A helical minibinder against an actinomycete monooxygenase

A tryptophan, the bulkiest of side chains, sits at one end of a largely helical site on this monooxygenase from Actinomycetes. From there the surface runs past small alanines and a pair of histidines to an acidic patch. The effects described here are computed at the interface of predicted structures, and neither structures nor outcomes are measured.

Target sequence: MTLLQVNYERALPHDDEEQATALRHAAQAISGLPGLIWKIWLYDDDAHVAGGLYLFDSEANARRWGDGPMETALGSHPGIGRIDKRYFAVDAELSAVTGAQPTLAPAPLAARSGGS

Starting binder sequence: SEEEQEELLRLLRASLRSDEGLDIFIRYVEERYGSKRSKRTVRIAREAVESLRRNLGNIEDPTYREITAATFIALFPVYISKRLDDDDDDDDDD

Co-folded model of the target and the binder:
Amino acid sequence: MTLLQVNYERALPHDDEEQATALRHAAQAISGLPGLIWKIWLYDDDAHVAGGLYLFDSEANARRWGDGPMETALGSHPGIGRIDKRYFAVDAELSAVTGAQPTLAPAPLAARSGGS
Amino acid sequence: SEEEQEELLRLLRASLRSDEGLDIFIRYVEERYGSKRSKRTVRIAREAVESLRRNLGNIEDPTYREITAATFIALFPVYISKRLDDDDDDDDDD
């Protein structure tokens, strides 16, 4: 599994109503990405940064989105600035220990109720 | 309004298919988002759509191409309409 981390400059706050409506439509389109497991949408309005964490089932699917298509879809808009992206392999074992893994590996974390 | 948003999206989709569609979309942007049009805003909108058309042509997988276009189309009207203050470029008299 591969996590694509995207950060970009964004001048509008997260709760701008027209932007929020547009982002919901963008999220509907993005939800159809092949191999996307989930995306966590992020913002820091004080820093004028927005972004997301995309979890993909493979590096190939993550790069098919992140290496061109994502930048094309996101980066050409006025008020959207520099896009930074990074790809991470997911440490499935450590992630399971901290409960991040319902879809990353067999549910050994859920089965480890002995940790009380 | 929803009707205005749907018309804007329809025009933006058409702008991806032809130069005539692009001209119509840009005219709509000029009329809808400012009676006092900034030359820079119009230039940015046209360049963004032209760049999108080229970049979509480089995406071989049609599913990725469609999702890329749909994501751009959803976002672009908001950001072009909210581009409020960048007139520091002295192209107004050009």
């Amino acid at each position: 599994m591969t996590l694509l981390q995207v950060n970009y400059e964004r001048a509008l706050p997260h709760d701008d109503e027209e932007q929020a409506t547009a982002l919901r439509h963008a999220a509907q389109a993005i939800s159809g990405l092949p191999g996307l497991i989930w995306k966590i949408w992020l913002y820091d309005d004080d820093a004028h940064v927005a972004g997301g964490l995309y979890l993909f089932d493979s590096e190939a699917n993550a790069r098919r989105w992140g290496d061109g298509p994502m930048e094309t879809a996101l980066g050409s808009h006025p008020g959207i600035g520099r896009i930074d992206k990074r790809y991470f392999a997911v440490d499935a074992e450590l992630s399971a220990v901290t409960g991040a893994q319902p879809t990353l590996a067999p549910a050994p974390l859920a089965a480890r109720s002995g940790g009380s | 309004s929803e009707e205005e948003q749907e018309e804007l999206l329809r025009l933006l989709r058409a702008s991806l298919r032809s130069d005539e569609g692009l001209d119509i979309f840009i005219r709509y942007v000029e009329e809808r988002y400012g009676s006092k049009r900034s030359k820079r805003t119009v230039r940015i909108a046209r360049e963004a759509v032209e760049s999108l058309r080229r970049n979509l042509g480089n995406i071989e997988d049609p599913t990725y191409r469609e999702i890329t276009a749909a994501t751009f189309i959803a976002l672009f009207p908001v950001y072009i309409s909210k581009r409020l203050d960048d007139d520091d470029d002295d192209d107004d008299d050009d």

The binder lays its fourth helix along the site, with Tyr64 against target Trp65, Leu75 against target Ala22, Leu23 and Ala26, and Lys82 beside target Asp16 and Glu18. Every substitution is made in the binder, and each mutant is built from and compared with the current lead, initially the starting design.

Given tyrosine 64 to tryptophan, phenylalanine 76 to tyrosine and arginine 83 to lysine, the first mutant is expected to fall short of the lead in binding. Trp64 keeps the tyrosine's partners and adds target Asn61, but neighbouring Ile67 loses target Trp65, perhaps displaced by the larger ring. Tyr76 gives up target Pro78, which Lys83 still touches. The starting design remains the lead.

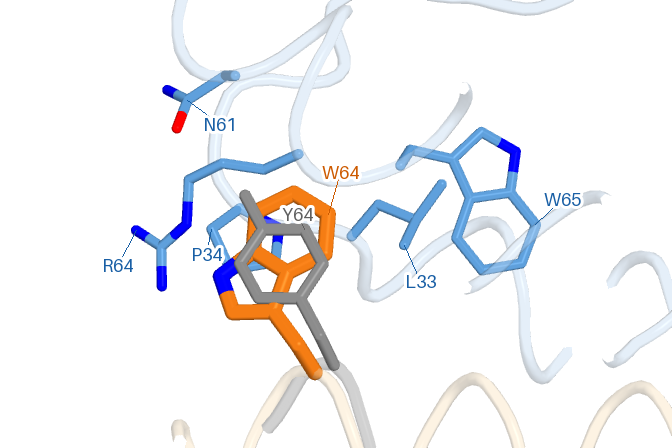
Tyrosine 64 to tryptophan near target Leu33, Pro34 and Trp65, with the old side chain gray, the new one orange and target residues blue. Dashes in these pictures mark polar contacts in a single prediction; some don't hold up in repeat predictions, and the text doesn't count them.

The next mutant carries leucine 9 to glutamate and leucine 52 to phenylalanine, and is predicted to bind more tightly. In the first helix, Leu9 has no lasting partner, whereas Glu9 hydrogen-bonds to target His25. In the third, Phe52 rests on target Thr72, which the leucine only grazes. Either could explain the gain, and both pass into the new lead.

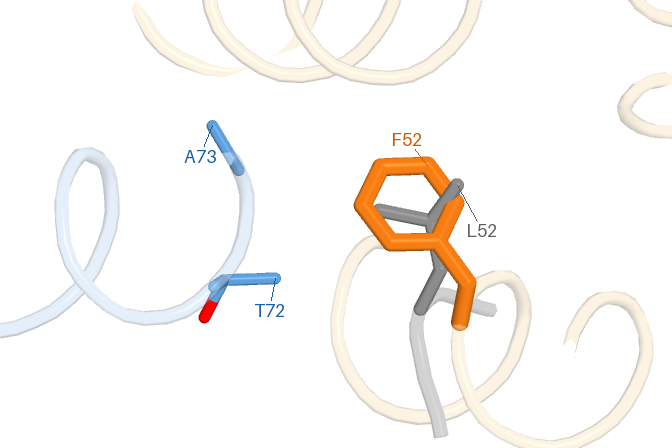
Leucine 52 to phenylalanine beside target Thr72 and Ala73.

In silico, isoleucine 59 to leucine, phenylalanine 72 to leucine and aspartate 85 to lysine should raise affinity. Loop residue 59 stays on target Pro69, residue 72 moves from target His77 to Ala73, and residue 85 makes no lasting contact in either form. Binder Asn55 gains a hydrogen bond to target Ser76, but other packing is lost, so the cause is unclear. This mutant becomes the current lead.

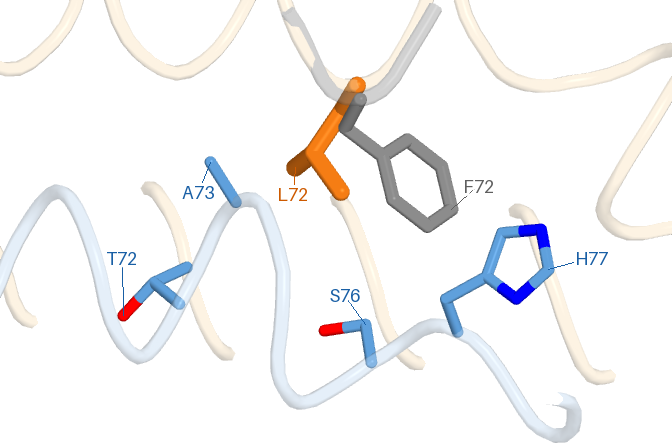
Phenylalanine 72 to leucine near target Ala73 and His77.

For glutamate 2 to lysine, asparagine 55 to methionine and arginine 83 to lysine, predicted affinity is lower. Glu2 forms a salt bridge with target Arg24 and a hydrogen bond with His25; lysine, positive like the arginine, keeps neither. Met55 trades the hydrogen bond to target Ser76 for packing there and on Thr72, while residue 83 stays on target Pro78. The lost polar bonds probably keep this mutant from taking the lead.

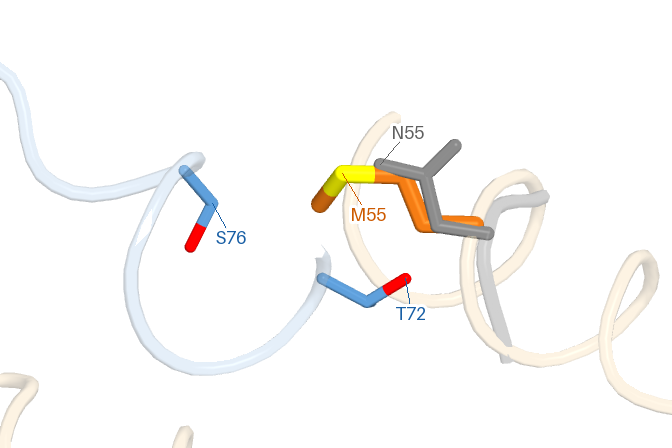
Asparagine 55 to methionine beside target Thr72 and Ser76.

Given glutamate 2 to lysine, alanine 74 to lysine and leucine 75 to isoleucine, binding is expected to fall far short of the lead. No reliable complex emerges, so only the old contacts offer clues. Ala74 lies against target His25 and Ala26, where a long charged chain may not fit. Isoleucine's early branch could disturb the fit of Leu75, and Glu2 is again missing.

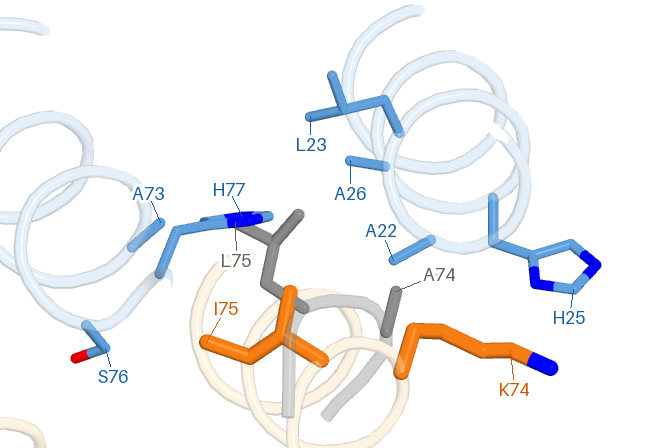
Leucine 75 to isoleucine and alanine 74 to lysine near target Ala22, Leu23, His25 and Ala26.

With glutamate 9 to serine, arginine 32 to lysine and leucine 59 to isoleucine, the mutant is modelled as a looser binder. Ser9 loses target His25, plausibly for lack of reach, and binder Glu2 loses its bonds to target Arg24 and His25. Residue 32, in the second helix, surrenders only a glancing touch on target Glu18, and Ile59 still meets target Pro69. The lead stands.

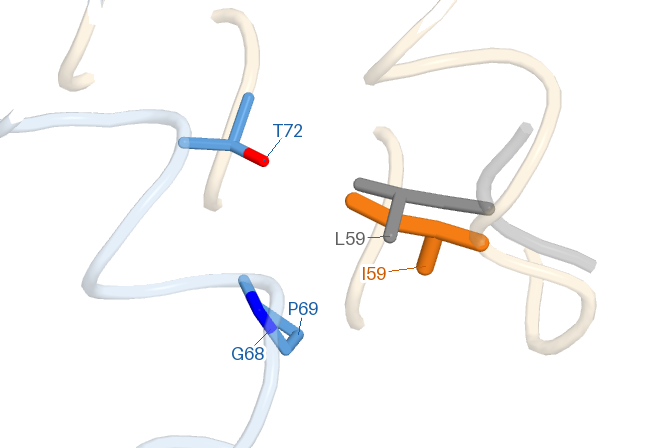
Leucine 59 to isoleucine beside target Gly68, Pro69 and Thr72.

Phenylalanine 52 to tryptophan, isoleucine 67 to serine and valine 78 to alanine should sharply lower computed affinity. The binder cannot be placed with confidence. In the lead, Ile67 covers target Leu33 and Trp65, Val78 meets target Gln19 and His77, and Phe52 only brushes target Ser76. Shrinking the two aliphatic side chains probably removes needed hydrophobic surface, though the tryptophan may share the blame.

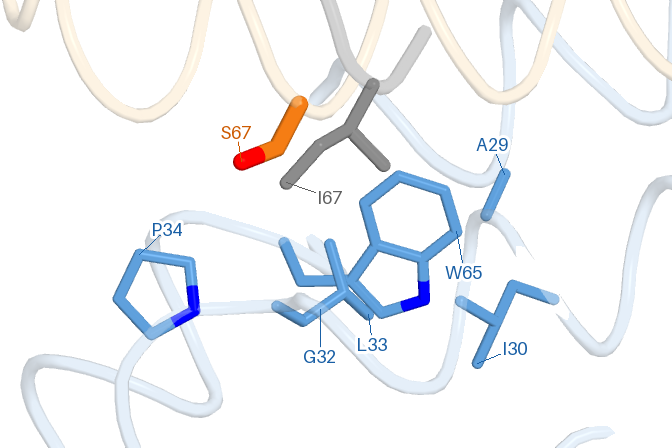
Isoleucine 67 to serine near target Leu33 and Trp65.

For glutamate 2 to isoleucine and valine 78 to tyrosine, predicted affinity is far lower than the lead's. Ile2 cannot bond to target Arg24 or His25 and merely skims Thr21. Tyr78 leaves the valine's place by target Gln19 and His77 for Leu12, suggesting that the ring does not fit there.

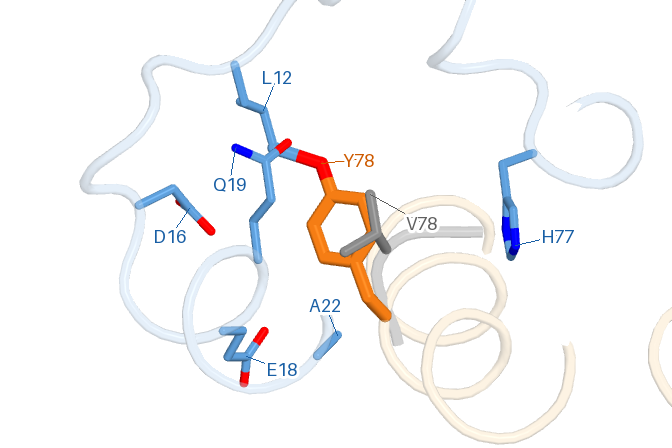
Valine 78 to tyrosine near target Leu12, Gln19 and His77.

Given serine 15 to alanine, threonine 71 to valine and leucine 72 to phenylalanine, the mutant is expected to surpass the lead in binding. Valine replaces threonine's hydroxyl with a methyl, keeping target Ala73 and adding Ile30, a sensible match for nonpolar surroundings. Restored Phe72 returns from target Ala73 to His77, while residue 15 stays clear of the target. The credit cannot be divided, and all three enter the new lead.

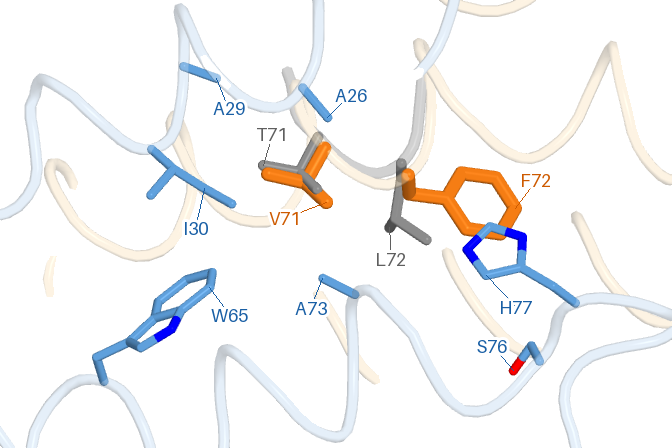
Threonine 71 to valine and leucine 72 to phenylalanine near target Ile30, Ala73 and His77.

With glutamate 9 to aspartate, tyrosine 64 to glutamate and arginine 83 to methionine, the modelled binder is much looser, and no dependable arrangement is found. The lead's Tyr64 spreads over target Leu33, Pro34, Arg64, Trp65 and Pro69, a mostly hydrophobic surface that probably suits a carboxylate poorly. The shorter Asp9 may also miss target His25, whereas Arg83 has only a faint touch on target Pro78 to lose.

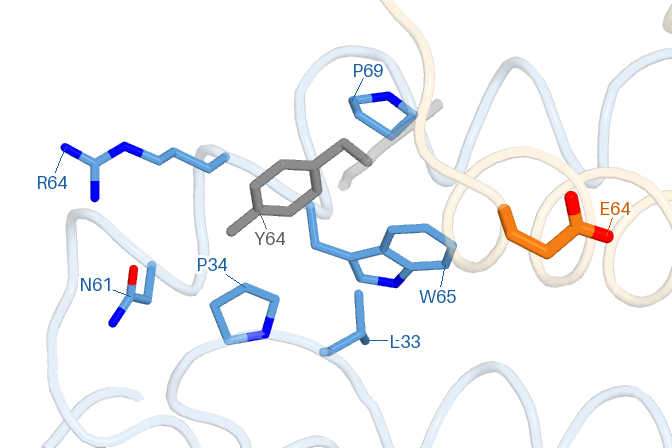
Tyrosine 64 to glutamate near target Leu33, Pro34 and Trp65, with the mutant laid onto the earlier design's pose.

In silico, glutamine 5 to glutamate, leucine 59 to isoleucine and leucine 75 to asparagine should lower affinity. Gln5 lies on target Thr21, Ala22 and His25, but Glu5 ends up near the like charge of target Glu18. Polar Asn75 only skirts the hollow that leucine fills, and Ile59 keeps target Pro69. Repulsion and poorer packing may both count, and the lead is retained.

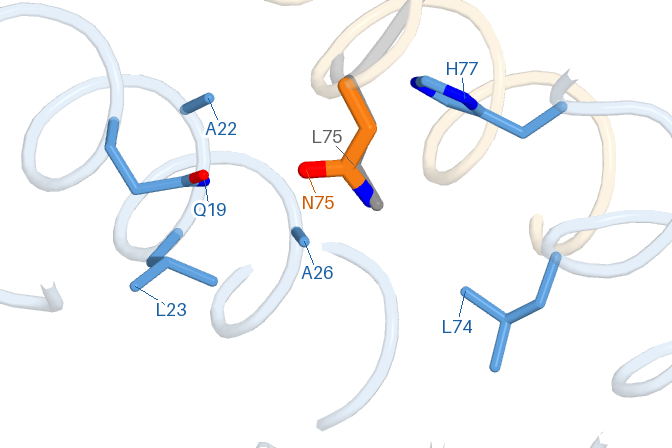
Leucine 75 to asparagine near target Ala22, Leu23, Ala26 and His77.

For phenylalanine 52 to glutamate and valine 78 to arginine, predicted affinity is lower than the lead's. Glu52 keeps target Thr72 and hydrogen-bonds to Ser76, and Arg78 forms a salt bridge with target Glu18. However, residue 78 leaves target Gln19 and Ala22, and binder Tyr79 loses target Leu12 and its hydrogen bond to Gln19. The new polar bonds apparently do not repay that disruption.

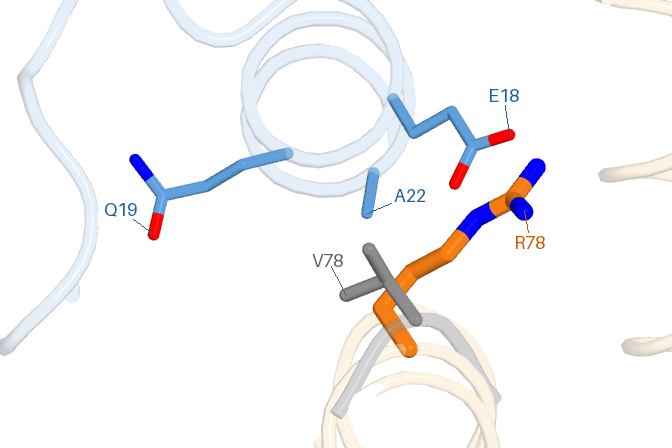
Valine 78 to arginine beside target Glu18, Gln19 and Ala22.

Given asparagine 55 to glutamine and lysine 82 to tyrosine, the mutant is expected to roughly equal the lead in binding. Asn55 scarcely reaches target Thr72, whereas the longer Gln55 rests on it and hydrogen-bonds to Ser76. Tyr82 lies on target Ala11 and Leu12 but forfeits the salt bridges to Asp16 and Glu18; binder Lys85 takes up Glu18 instead. Gains and losses seem to cancel, and the lead stays.

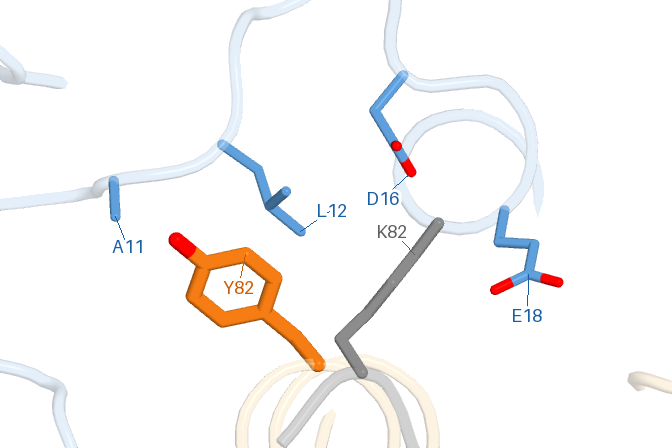
Lysine 82 to tyrosine near target Ala11, Leu12, Asp16 and Glu18.

With glutamate 2 to phenylalanine, tyrosine 64 to arginine and tyrosine 79 to phenylalanine, the mutant is predicted to bind far more loosely than the lead. The binder shifts, and residues 2 and 64 lose their hold on the target. Tyr79 nestles among target Leu12, Gln19, His77, Pro78 and Ile80, whereas Phe79 meets only Ala22 and lacks the hydroxyl for bonding to Gln19. These losses cannot be weighed separately.

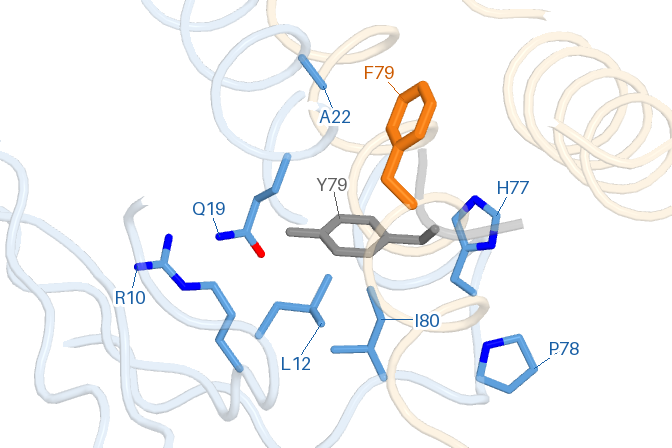
Tyrosine 79 to phenylalanine near target Leu12, Gln19, Ala22 and His77.

Asparagine 55 to tyrosine and tyrosine 64 to glutamate should greatly reduce computed affinity. Tyr55 extends its reach to target Gly68, Pro69 and Thr72, but Glu64 keeps only Pro69 of the tyrosine's broad patch, and binder Glu2 loses its polar bonds. The missing ring at 64 is the likelier cause, and the lead is unchanged.

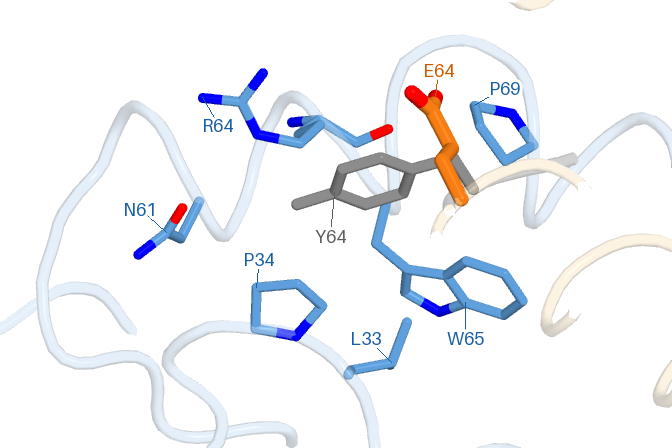
Tyrosine 64 to glutamate near target Leu33, Pro34, Trp65 and Pro69.

For glutamate 2 to leucine, glutamate 9 to methionine and phenylalanine 76 to leucine, predicted affinity is lower. Leu2 still touches target His25 but cannot bond to it or to Arg24, and Met9 lets go of His25. Leu76 keeps target His77 but loses Pro78. Nonpolar side chains appear to be poor replacements for these glutamates.

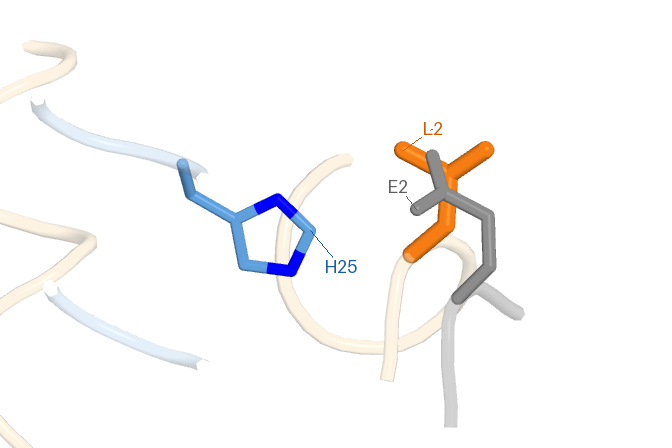
Glutamate 2 to leucine beside target His25, with the old binder laid onto the new pose.

The best design overall is thus the lead that introduces Val71, predicted to bind far better than the start through a confidently modelled interface. It carries Glu9, Ala15, Phe52, Leu59, Val71 and Lys85, with Phe72 restored.

Final binder sequence: SEEEQEELERLLRAALRSDEGLDIFIRYVEERYGSKRSKRTVRIAREAVESFRRNLGNLEDPTYREITAAVFIALFPVYISKRLKDDDDDDDDD

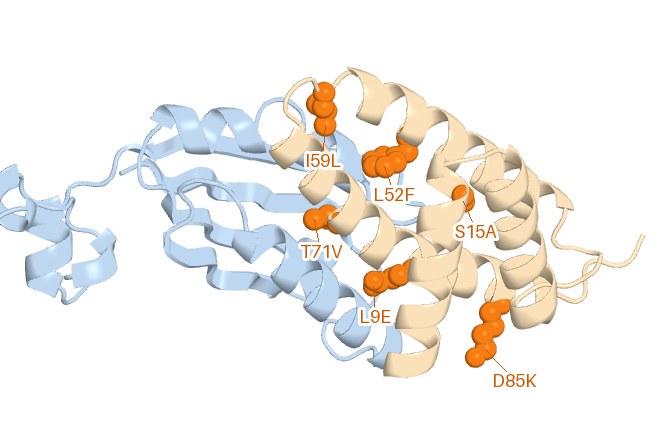
The final complex, with the target pale blue, the binder pale orange and side chains that differ from the start as orange spheres.

Although no substitution is tested alone, the predictions favor a hydrophobic stripe along the binder's fourth helix. It needs tyrosine at 64 and an aliphatic residue at 67 over target Leu33 and Trp65, valine at 71 toward target Ile30, and a small residue at 74 with leucine at 75 against target Ala26. Phenylalanine at 76, compact valine at 78 and tyrosine at 79 continue the stripe, the last bonding to target Gln19. Phe52 and Leu59 support it at target Thr72 and Pro69.

Along the edge, the predictions favor glutamates at binder positions 2 and 9 facing target Arg24 and His25, with neutral glutamine at 5. Lysine at 82 suits the acidic patch but appears replaceable, and position 72 accepts leucine or phenylalanine. The changes to avoid are charge at 64 or 74, small polar residues at 67 or 75, large side chains at 78, and loss of the first helix's glutamates.